# Interface mutations in a minibinder against a SIMPL domain-containing protein

The target is a SIMPL domain-containing protein from Hyphomicrobiales.

Target sequence: MPKTLLPLALAAAIALPGFARAADPLPPPRIIVSGEGEASAAPDLAVLSLSVMREAKTARAALDAGNDAMAAVIAAMKSAGIEDRDLQTGGLQINPRYNYTNKPDGNQEAELVAYQVTNTLTVRIRNIDKTGELLDKAVSLGVNQGGGISFSNEDPSKTLTEARKKAVADAMAKARTLAEAAGVSVGRVLEIVDQNMAPMPMPMSAKSFDSARAAVPVEAGENSYKVQVNVTFELK

Starting binder sequence: SDEAYFRRFREEARRLMRSDAPNVLFWGVNPETGRLAYFALNLDEDPRRQLEALLERYRGDPFAARAVREMLAAL

Predicted starting complex, target first:
């Protein structure tokens, strides 16, 4: 059977169970609806991950070279106006690098040839329009590993509140439409269940870039937040 | 080497793909040319399909194609 108005009929059936006694009150008739709401906000934060890798024959020399490169990048970010609270180093790794040579006896020989030091700077950028310029500057100073930029809202609570209000309004409108069609009216709210998951951003237009252009094109798009609620109303 | 570069690239891509930020831009520096390459993705709308389209677009660019394959492997 396809989905029908059976939930209302089933609720009425439930109101009659076990009933040994005519005086037992019946549960109130009710309707359960799902409401959706959506609100958008432009991103106000870009998070840029910048990694330097340096290699040397000793771990100390590789570390010193990596530290010098990182210090230059940090200084450039500060000169561009990035505050200390928006700069964080992390992910320091020191790894030996080996060459492998097959020997005539079929065994493989490993030779330590260098140490690789990788360190990562996380940059929080509050002026998103500067993101491309800052990446270009970092690369010019010796950032030599790939990375990513994410665009987010530092505090989405206002946007989520808007979406929640719309979701409840949508549930209310649905309940009224259904109740009217059934010849009854919507009463008081009996229950609200917030079914929210992690924010669900709307897609940017799918874009691909190449590096043939002079300036780094950065388009932050919009972040959309969709909220779903389930609301139970009494029917009158 | 190229392998070390792309291993690091995959690690960073995996980290970013597990973040809460849905709109991301991946970037890489071609070690032979020093040029930047950029790849914009929406992680909540079928990122595999987006990456497959980029792989086709960049089939003539071994560095970009390899970077896209690493991002696919990071999903």
């Amino acid at each position: 059977m396809p989905k029908t108005l059976l939930p209302l009929a089933l609720a009425a059936a439930i109101a009659l169970p076990g009933f040994a006694r005519a005086a037992d009150p019946l549960p109130p008739p009710r309707i359960i609806v799902s409401g959706e709401g959506e609100a958008s906000a432009a991103p106000d934060l870009a998070v840029l991950s910048l990694s330097v890798m340096r290699e040397a024959k000793t771990a100390r020399a590789a570390l010193d070279a990596g530290n010098d490169a990182m210090a230059a990048v940090i200084a450039a970010m500060k000169s561009a106006g990035i505050e200390d609270r928006d700069l964080q180093t992390g992910g320091l790794q020191i790894n030996p690098r080996y060459n492998y040579t097959n020997k005539p006896d079929g065994n493989q020989e490993a030779e330590l040839v260098a140490y690789q030091v990788t360190n990562t700077l996380t940059v929080r950028i509050r002026n998103i329009d500067k993101t491309g310029e800052l990446l270009d500057k970092a690369v010019s100073l010796g950032v030599n590993q790939g990375g990513g930029i994410s665009f987010s809202n530092e505090d989405p609570s206002k946007t989520l509140t808007e979406a929640r209000k719309k979701a409840v309004a949508d549930a209310m409108a649905k309940a009224r439409t259904l109740a009217e069609a059934a010849g009854v009216s919507v009463g008081r709210v009996l229950e609200i269940v917030d079914q929210n998951m992690a924010p669900m951003p709307m897609p940017m237009s799918a874009k691909s870039f190449d590096s043939a252009r002079a300036a780094v094109p950065v388009e932050a798009g919009e972040n959309s937040y969709k909220v779903q609620v389930n609301v139970t109303f009494e029917l009158k | 080497s190229d392998e070390a570069y792309f291993r690091r690239f995959r690690e960073e891509a995996r980290r970013l793909m597990r973040s809460d930020a849905p709109n991301v831009l991946f970037w890489g520096v071609n070690p032979e040319t020093g040029r930047l390459a950029y790849f914009a993705l929406n992680l909540d709308e079928d990122p595999r399909r987006q990456l497959e389209a980029l792989l086709e677009r960049y089939r003539g660019d071994p560095f970009a194609a390899r970077a896209v394959r690493e991002m696919l492997a990071a999903l």

All structures and the effect of every mutation are computational predictions, not measurements.

## The binder's strands and their surroundings

The first design combines Val29→Met and Ala40→Ile and is predicted to bind worse than its parent, the starting binder. In the parent, Val29 on the first strand rests against target Val139, and Ala40 on the second strand meets target Phe209. Both replacements are hydrophobic but larger, so crowding is a possible cause. The mutant cannot be placed reliably on the target, however, and neither mutation is isolated. Both are discarded.

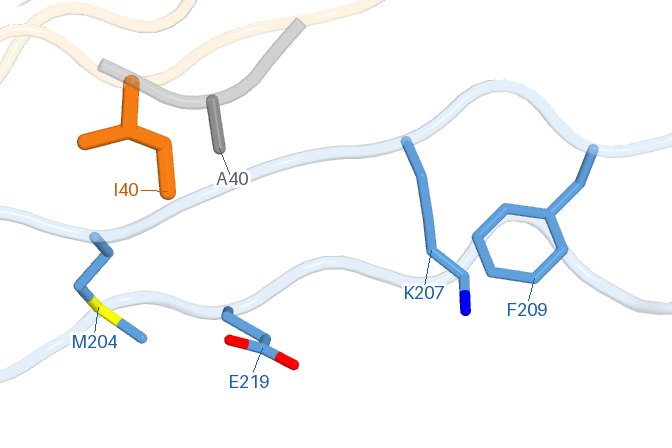
Binder Ala40→Ile near target Met204, Lys207, Phe209 and Glu219, with the old side chain in gray, the new one in orange and target residues in blue. Throughout, dashed lines are the polar contacts of just the one model drawn; the description keeps to bonds found in a majority of the models.

Leu36→Ala, in the binder's second strand, is computed to be unfavorable. The parent's leucine lies against Val139 on a target helix, whereas the alanine design has no well-defined binding mode. A lone methyl group is probably too short to cover this hydrophobic surface, and the leucine stays.

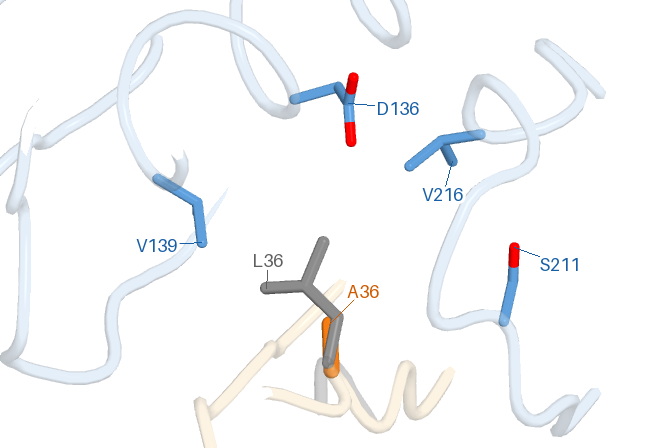
Binder Leu36→Ala with target Asp136, Val139, Ser211 and Val216.

Pairing Arg15→Thr with Asp44→Leu weakens predicted binding. Arg15, in the binder's first helix, only grazes target Ser49, while binder Asp44 sits in a loop against target Pro201. The mutant's placement is uncertain, so contacts do not explain the loss, although threonine is generally a poorer helix former than arginine. The starting binder remains the parent.

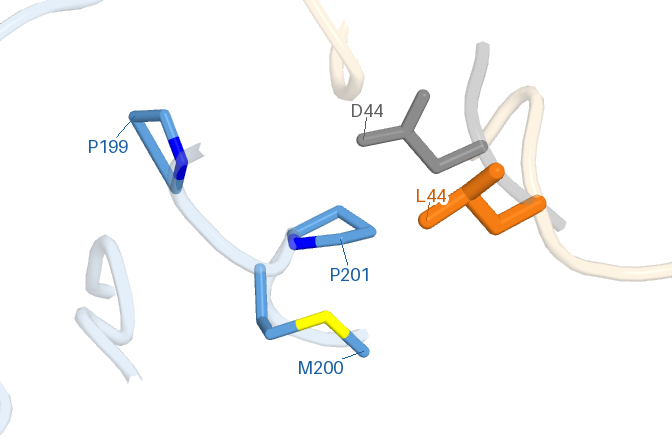
Binder Asp44→Leu beside target Pro199, Met200 and Pro201.

## The strand pairing with target Gly147 to Phe151

Leu25→Gly is computed to be favorable, and this design becomes the parent. Binder Leu25, in the first strand, both packs against target Ile149 and shares a backbone hydrogen bond with it. Glycine gives up the packing but keeps the bond, and binder Leu36 gains a contact with target Val216. Glycine usually destabilizes strands, but removing this side chain may let the neighboring surfaces settle together.

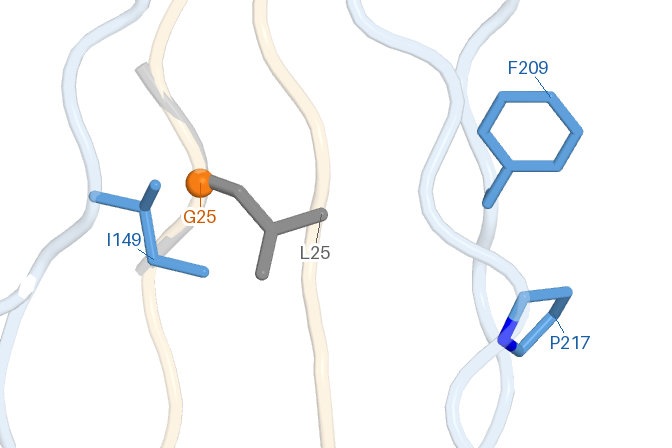
Binder Leu25→Gly with target Ile149, Phe209 and Pro217.

At the next position, Phe26→Tyr gives a design predicted to bind worse, so phenylalanine is retained. Binder Phe26 makes only marginal contact with target Gly147 and Gly148, and no dependable complex emerges with tyrosine. The added hydroxyl might lack a polar partner or disturb the binder's own packing, but the contacts leave the cause open.

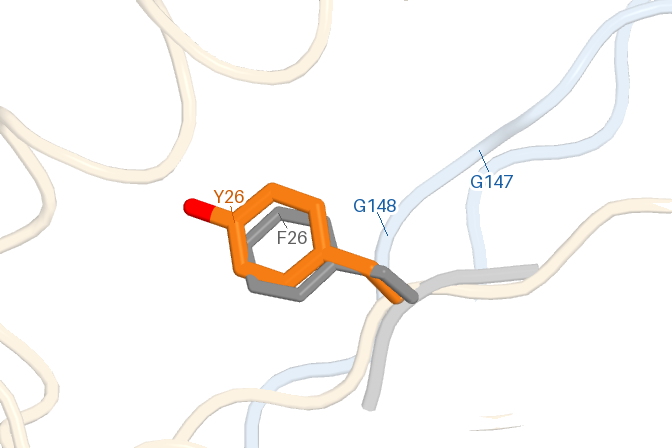
Binder Phe26→Tyr next to target Gly147 and Gly148.

The combination of Leu16→Ser and Val24→Phe is computed to be strongly unfavorable and is dropped. In the parent, Leu16 reaches from the first helix to target Gly148, and Val24 on the first strand lies against target Ser150. The mutant finds no clear position on the target. Serine may leave the target strand poorly covered, and phenylalanine may be too bulky beside the paired backbones; either or both could be responsible.

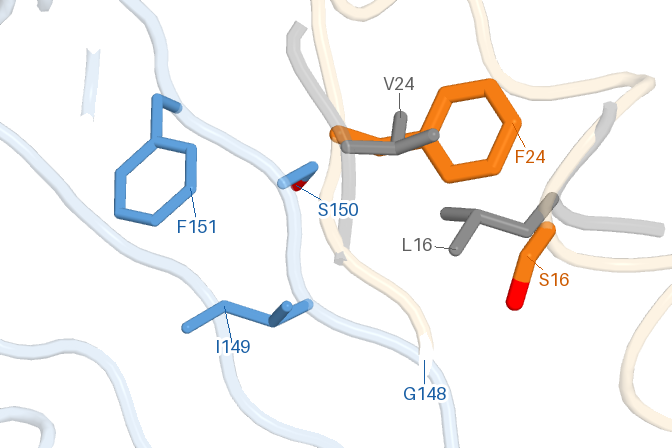
Binder Val24→Phe and Leu16→Ser along target Gly148, Ile149, Ser150 and Phe151.

With Trp27→Phe, the binder is predicted to bind better, and the mutation is carried forward. Like tryptophan, phenylalanine at this first-strand position contacts target Leu48, Leu135 and Gly146 to Gly148, and forms a backbone hydrogen bond with Gly147. It no longer reaches target Leu50, Val143 or Gln145. The design improves despite those losses, which suggests that the smaller ring fits more easily between the target's helix and strands.

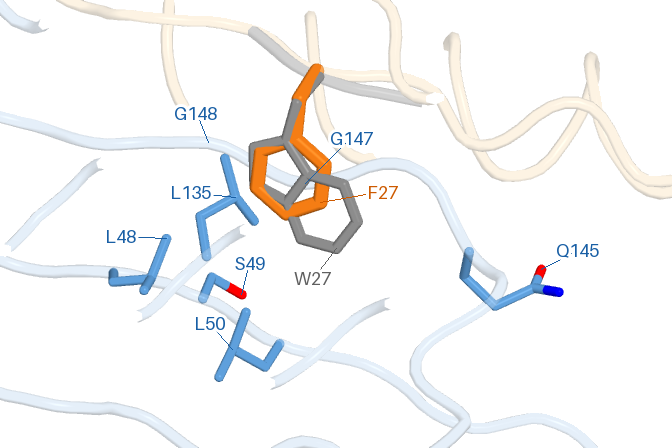
Binder Trp27→Phe among target Leu48, Ser49, Leu50, Leu135, Gln145, Gly147 and Gly148.

## The binder's helices, the aromatic site and the interface rim

Tyr5→Lys and Glu12→Leu, both in the binder's first helix, together make predicted binding far worse. The parent's Tyr5 leans on target Gln145, and its Glu12 lightly touches target Ser49 and Gly146. Exchanging a flat ring for a flexible, charged chain may cost packing, and leucine cannot hydrogen-bond to serine through its side chain. These explanations are tentative because the mutant complex is poorly defined. Neither mutation is kept.

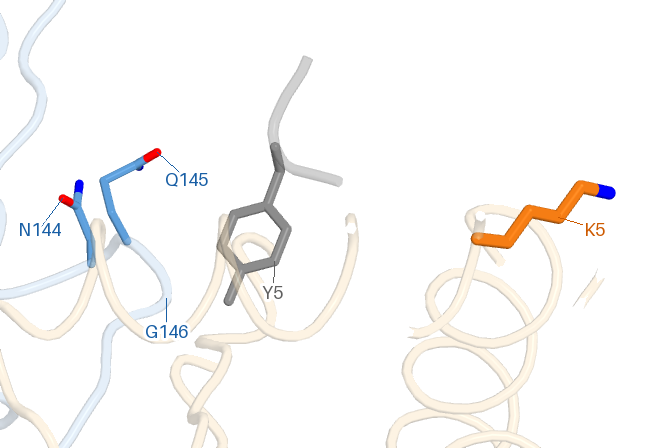
Binder Tyr5→Lys, overlaid on the parent's pose, near target Asn144, Gln145 and Gly146.

A design carrying Phe27→Trp and Arg57→Gln is predicted to bind worse, leaving the parent unchanged. The restored tryptophan again reaches target Leu50, Val143 and Gln145. Binder Glu12 gains a hydrogen bond to target Ser49, while binder Val29 loses contact with target Asn144. In the binder's second helix, Arg57 skims target Ser208 and Asp210, and glutamine skims only Ser208. The result agrees with the earlier preference for phenylalanine over tryptophan, though losing a positive charge near target Asp210 may contribute.

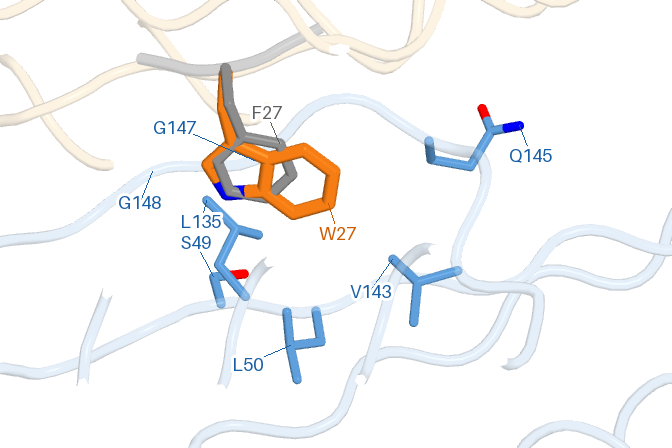
Binder Phe27→Trp with target Ser49, Leu50, Leu135, Val143, Gln145, Gly147 and Gly148.

Introducing Glu45→Arg and Gln50→Arg is computed to be unfavorable, and both are set aside. Binder loop position 45 loses its faint contact with target Pro203. In the second helix, Gln50 brushes target Ala206, and arginine adds only a similarly light touch on Ser205. Elsewhere, binder Asn23 gains packing on target Phe151 and a hydrogen bond to the backbone of target Ala220, while binder Phe27 loses contact with target Gly148. Neither arginine finds an acidic partner on the target, but these mixed changes offer no clear cause.

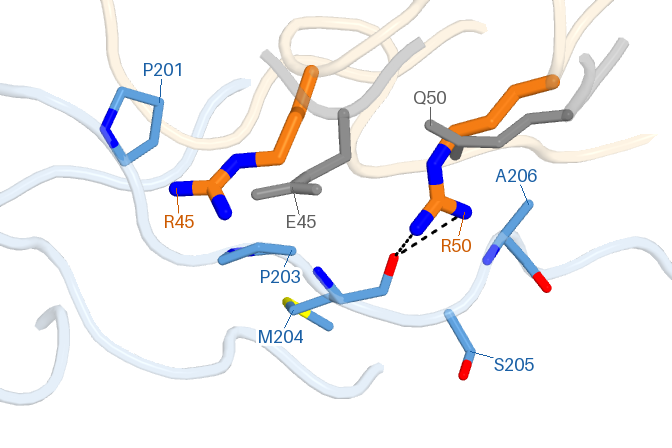
Binder Gln50→Arg and Glu45→Arg near target Pro201, Pro203, Met204, Ser205 and Ala206.

Predicted binding falls sharply with Arg35→Ile and Arg57→Met, so the parent keeps both arginines. Binder Arg35, on the second strand, contacts target Ala212, and Arg57 lies at the edge of target Ser208 and Asp210. The mutant has no trustworthy bound arrangement. Hydrophobic residues may suit this rim poorly, and both designs that replace Arg57 fare worse, but each includes another mutation that could account for the loss.

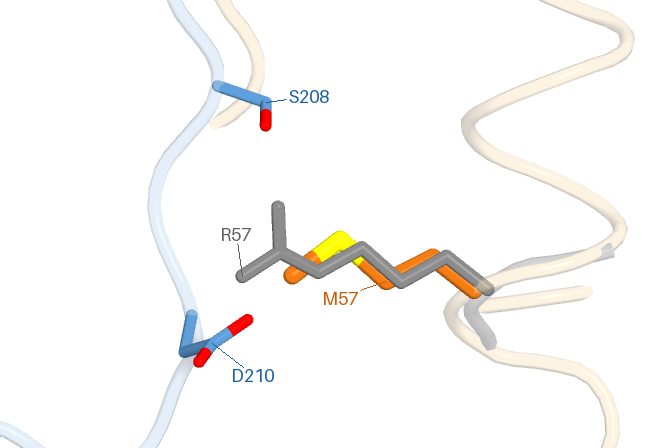
Binder Arg57→Met, superimposed on the parent's pose, with target Ser208 and Asp210.

Arg8→His together with Pro22→Ala is computed to be favorable, giving a new parent. In the binder's first helix, Arg8 rests on target Thr118, whereas histidine hydrogen-bonds to target Ser51 and packs against Ser51 and Gln145. Binder Glu12 also gains a hydrogen bond to target Ser49. At binder loop position 22, alanine contacts target Pro201 just as proline does. A compact polar ring seems well matched to the serines on this target strand, although a contribution from Ala22 cannot be excluded.

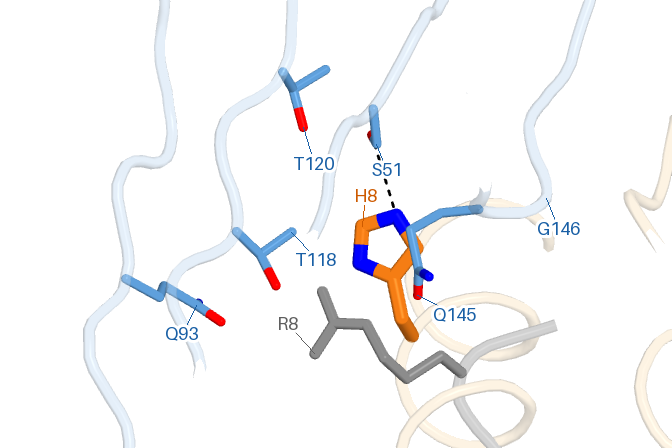
Binder Arg8→His with target Ser51, Gln93, Thr118, Thr120, Gln145 and Gly146.

## The two ends of the pairing strand

The Asn23→Met design is predicted to bind worse and is not retained. In the parent, Asn23 opens the first strand, pairs its backbone with target Phe151, touches target Met204 and hydrogen-bonds to the backbone of target Glu222. Methionine exchanges all of this for packing against target Ala220, and binder Leu16 loses contact with target Ile149. The short polar side chain probably helps hold this end of the strand where the backbones can pair.

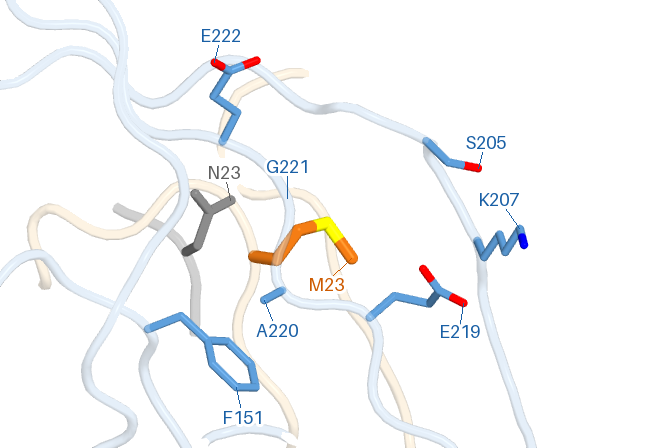
Binder Asn23→Met near target Phe151, Ser205, Lys207 and Glu219 to Glu222.

Phe27→Tyr and Gly28→Asn jointly improve predicted binding, and both pass into the parent. Tyrosine preserves the backbone bond to target Gly147 and the packing on target Leu135 and Gly146 to Gly148. It loses contact with target Leu48 but adds a hydrogen bond to the backbone of target Ser49. Binder Asn28, like glycine before it, scarcely meets target Gly146.

Farther away, binder Tyr5 gains a hydrogen bond to the backbone of target Gly146, while binder Leu16, Tyr38 and Asp44 lose contact with target Ile149, Phe209 and Pro201, respectively. A single ring whose hydroxyl finds a backbone partner is a plausible source of the gain, but tyrosine is not tested without Asn28.

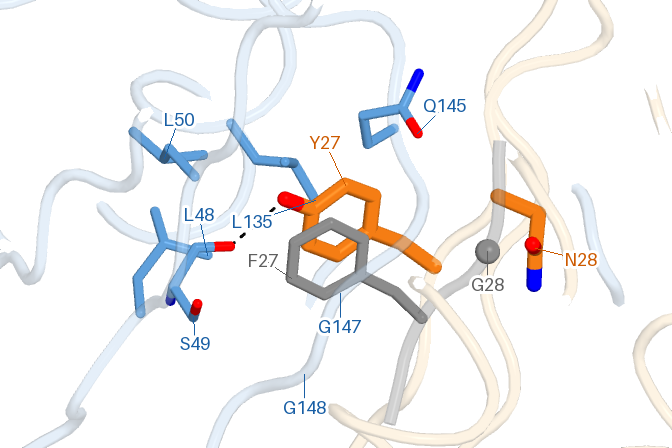
Binder Phe27→Tyr and Gly28→Asn with target Leu48, Ser49, Leu50, Loop residue Gln145, Leu135, Gly147 and Gly148.

Val29→Ile is computed to be roughly neutral, so valine stays. Both side chains contact target Val139, and isoleucine also reaches target Val143 and Asn144. The site appears to have room for an extra carbon, but the added contact brings no clear predicted benefit.

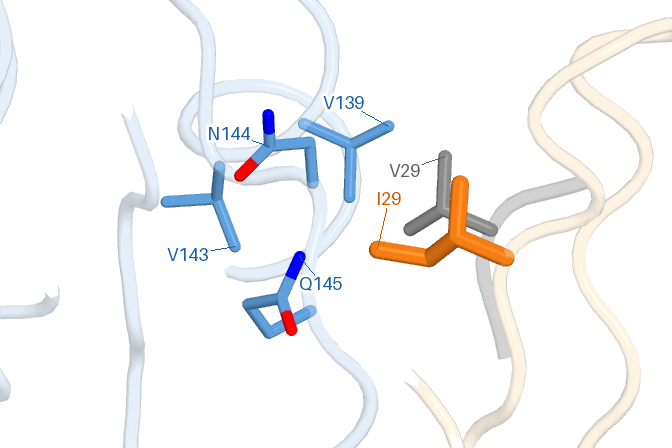
Binder Val29→Ile beside target Val139, Val143, Asn144 and Gln145.

## The whole interface

The best design carries Arg8→His, Pro22→Ala, Leu25→Gly, Trp27→Tyr (by way of phenylalanine) and Gly28→Asn. It is predicted to bind far better than the starting binder, and its interface is modelled with confidence.

Final binder sequence: SDEAYFRHFREEARRLMRSDAANVGFYNVNPETGRLAYFALNLDEDPRRQLEALLERYRGDPFAARAVREMLAAL

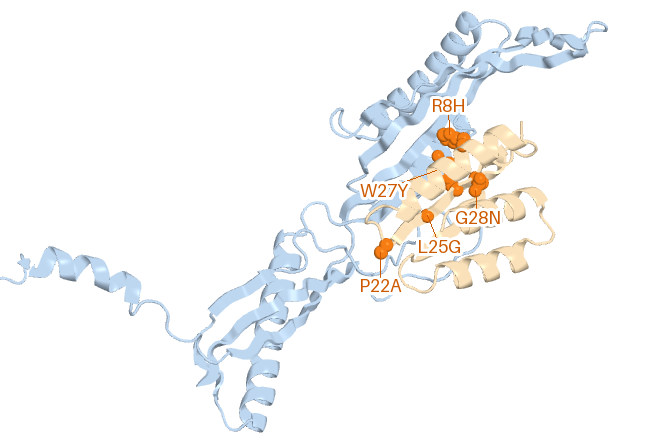
The whole final complex, with the target in pale blue, the binder in pale orange and side chains that differ from the start as orange spheres.

The predictions favor a binder that pairs a strand with the target's, through backbone hydrogen bonds from binder positions 23, 25 and 27 to target Phe151, Ile149 and Gly147. Along that strand they prefer short, polar asparagine to methionine at 23, glycine to leucine at 25, and a single aromatic ring to tryptophan at 27. Tyrosine, which can reach the backbone of target Ser49, does best there when accompanied by Asn28.

In the binder's first helix, the favored arrangement places aromatic Tyr5 and Phe9 over target Gln145 and Gly146, and polar His8 and Glu12 against target Ser51 and Ser49. Moderately sized hydrophobic side chains supply further packing: binder Leu16 and Val24 on the paired target strand, and Val29 (or isoleucine) and Leu36 on the target helix. Binder Tyr38 covers target Ile149 and Val216.

The predictions argue against shortening binder Leu36 to alanine or adding a hydroxyl to Phe26. The largest computed losses come from Leu16→Ser with Val24→Phe, Tyr5→Lys with Glu12→Leu, and Arg35→Ile with Arg57→Met, so these are best avoided even though the individual effects are unresolved. Overall, the predictions reward intact backbone pairing and well-placed polar groups more than additional side-chain bulk.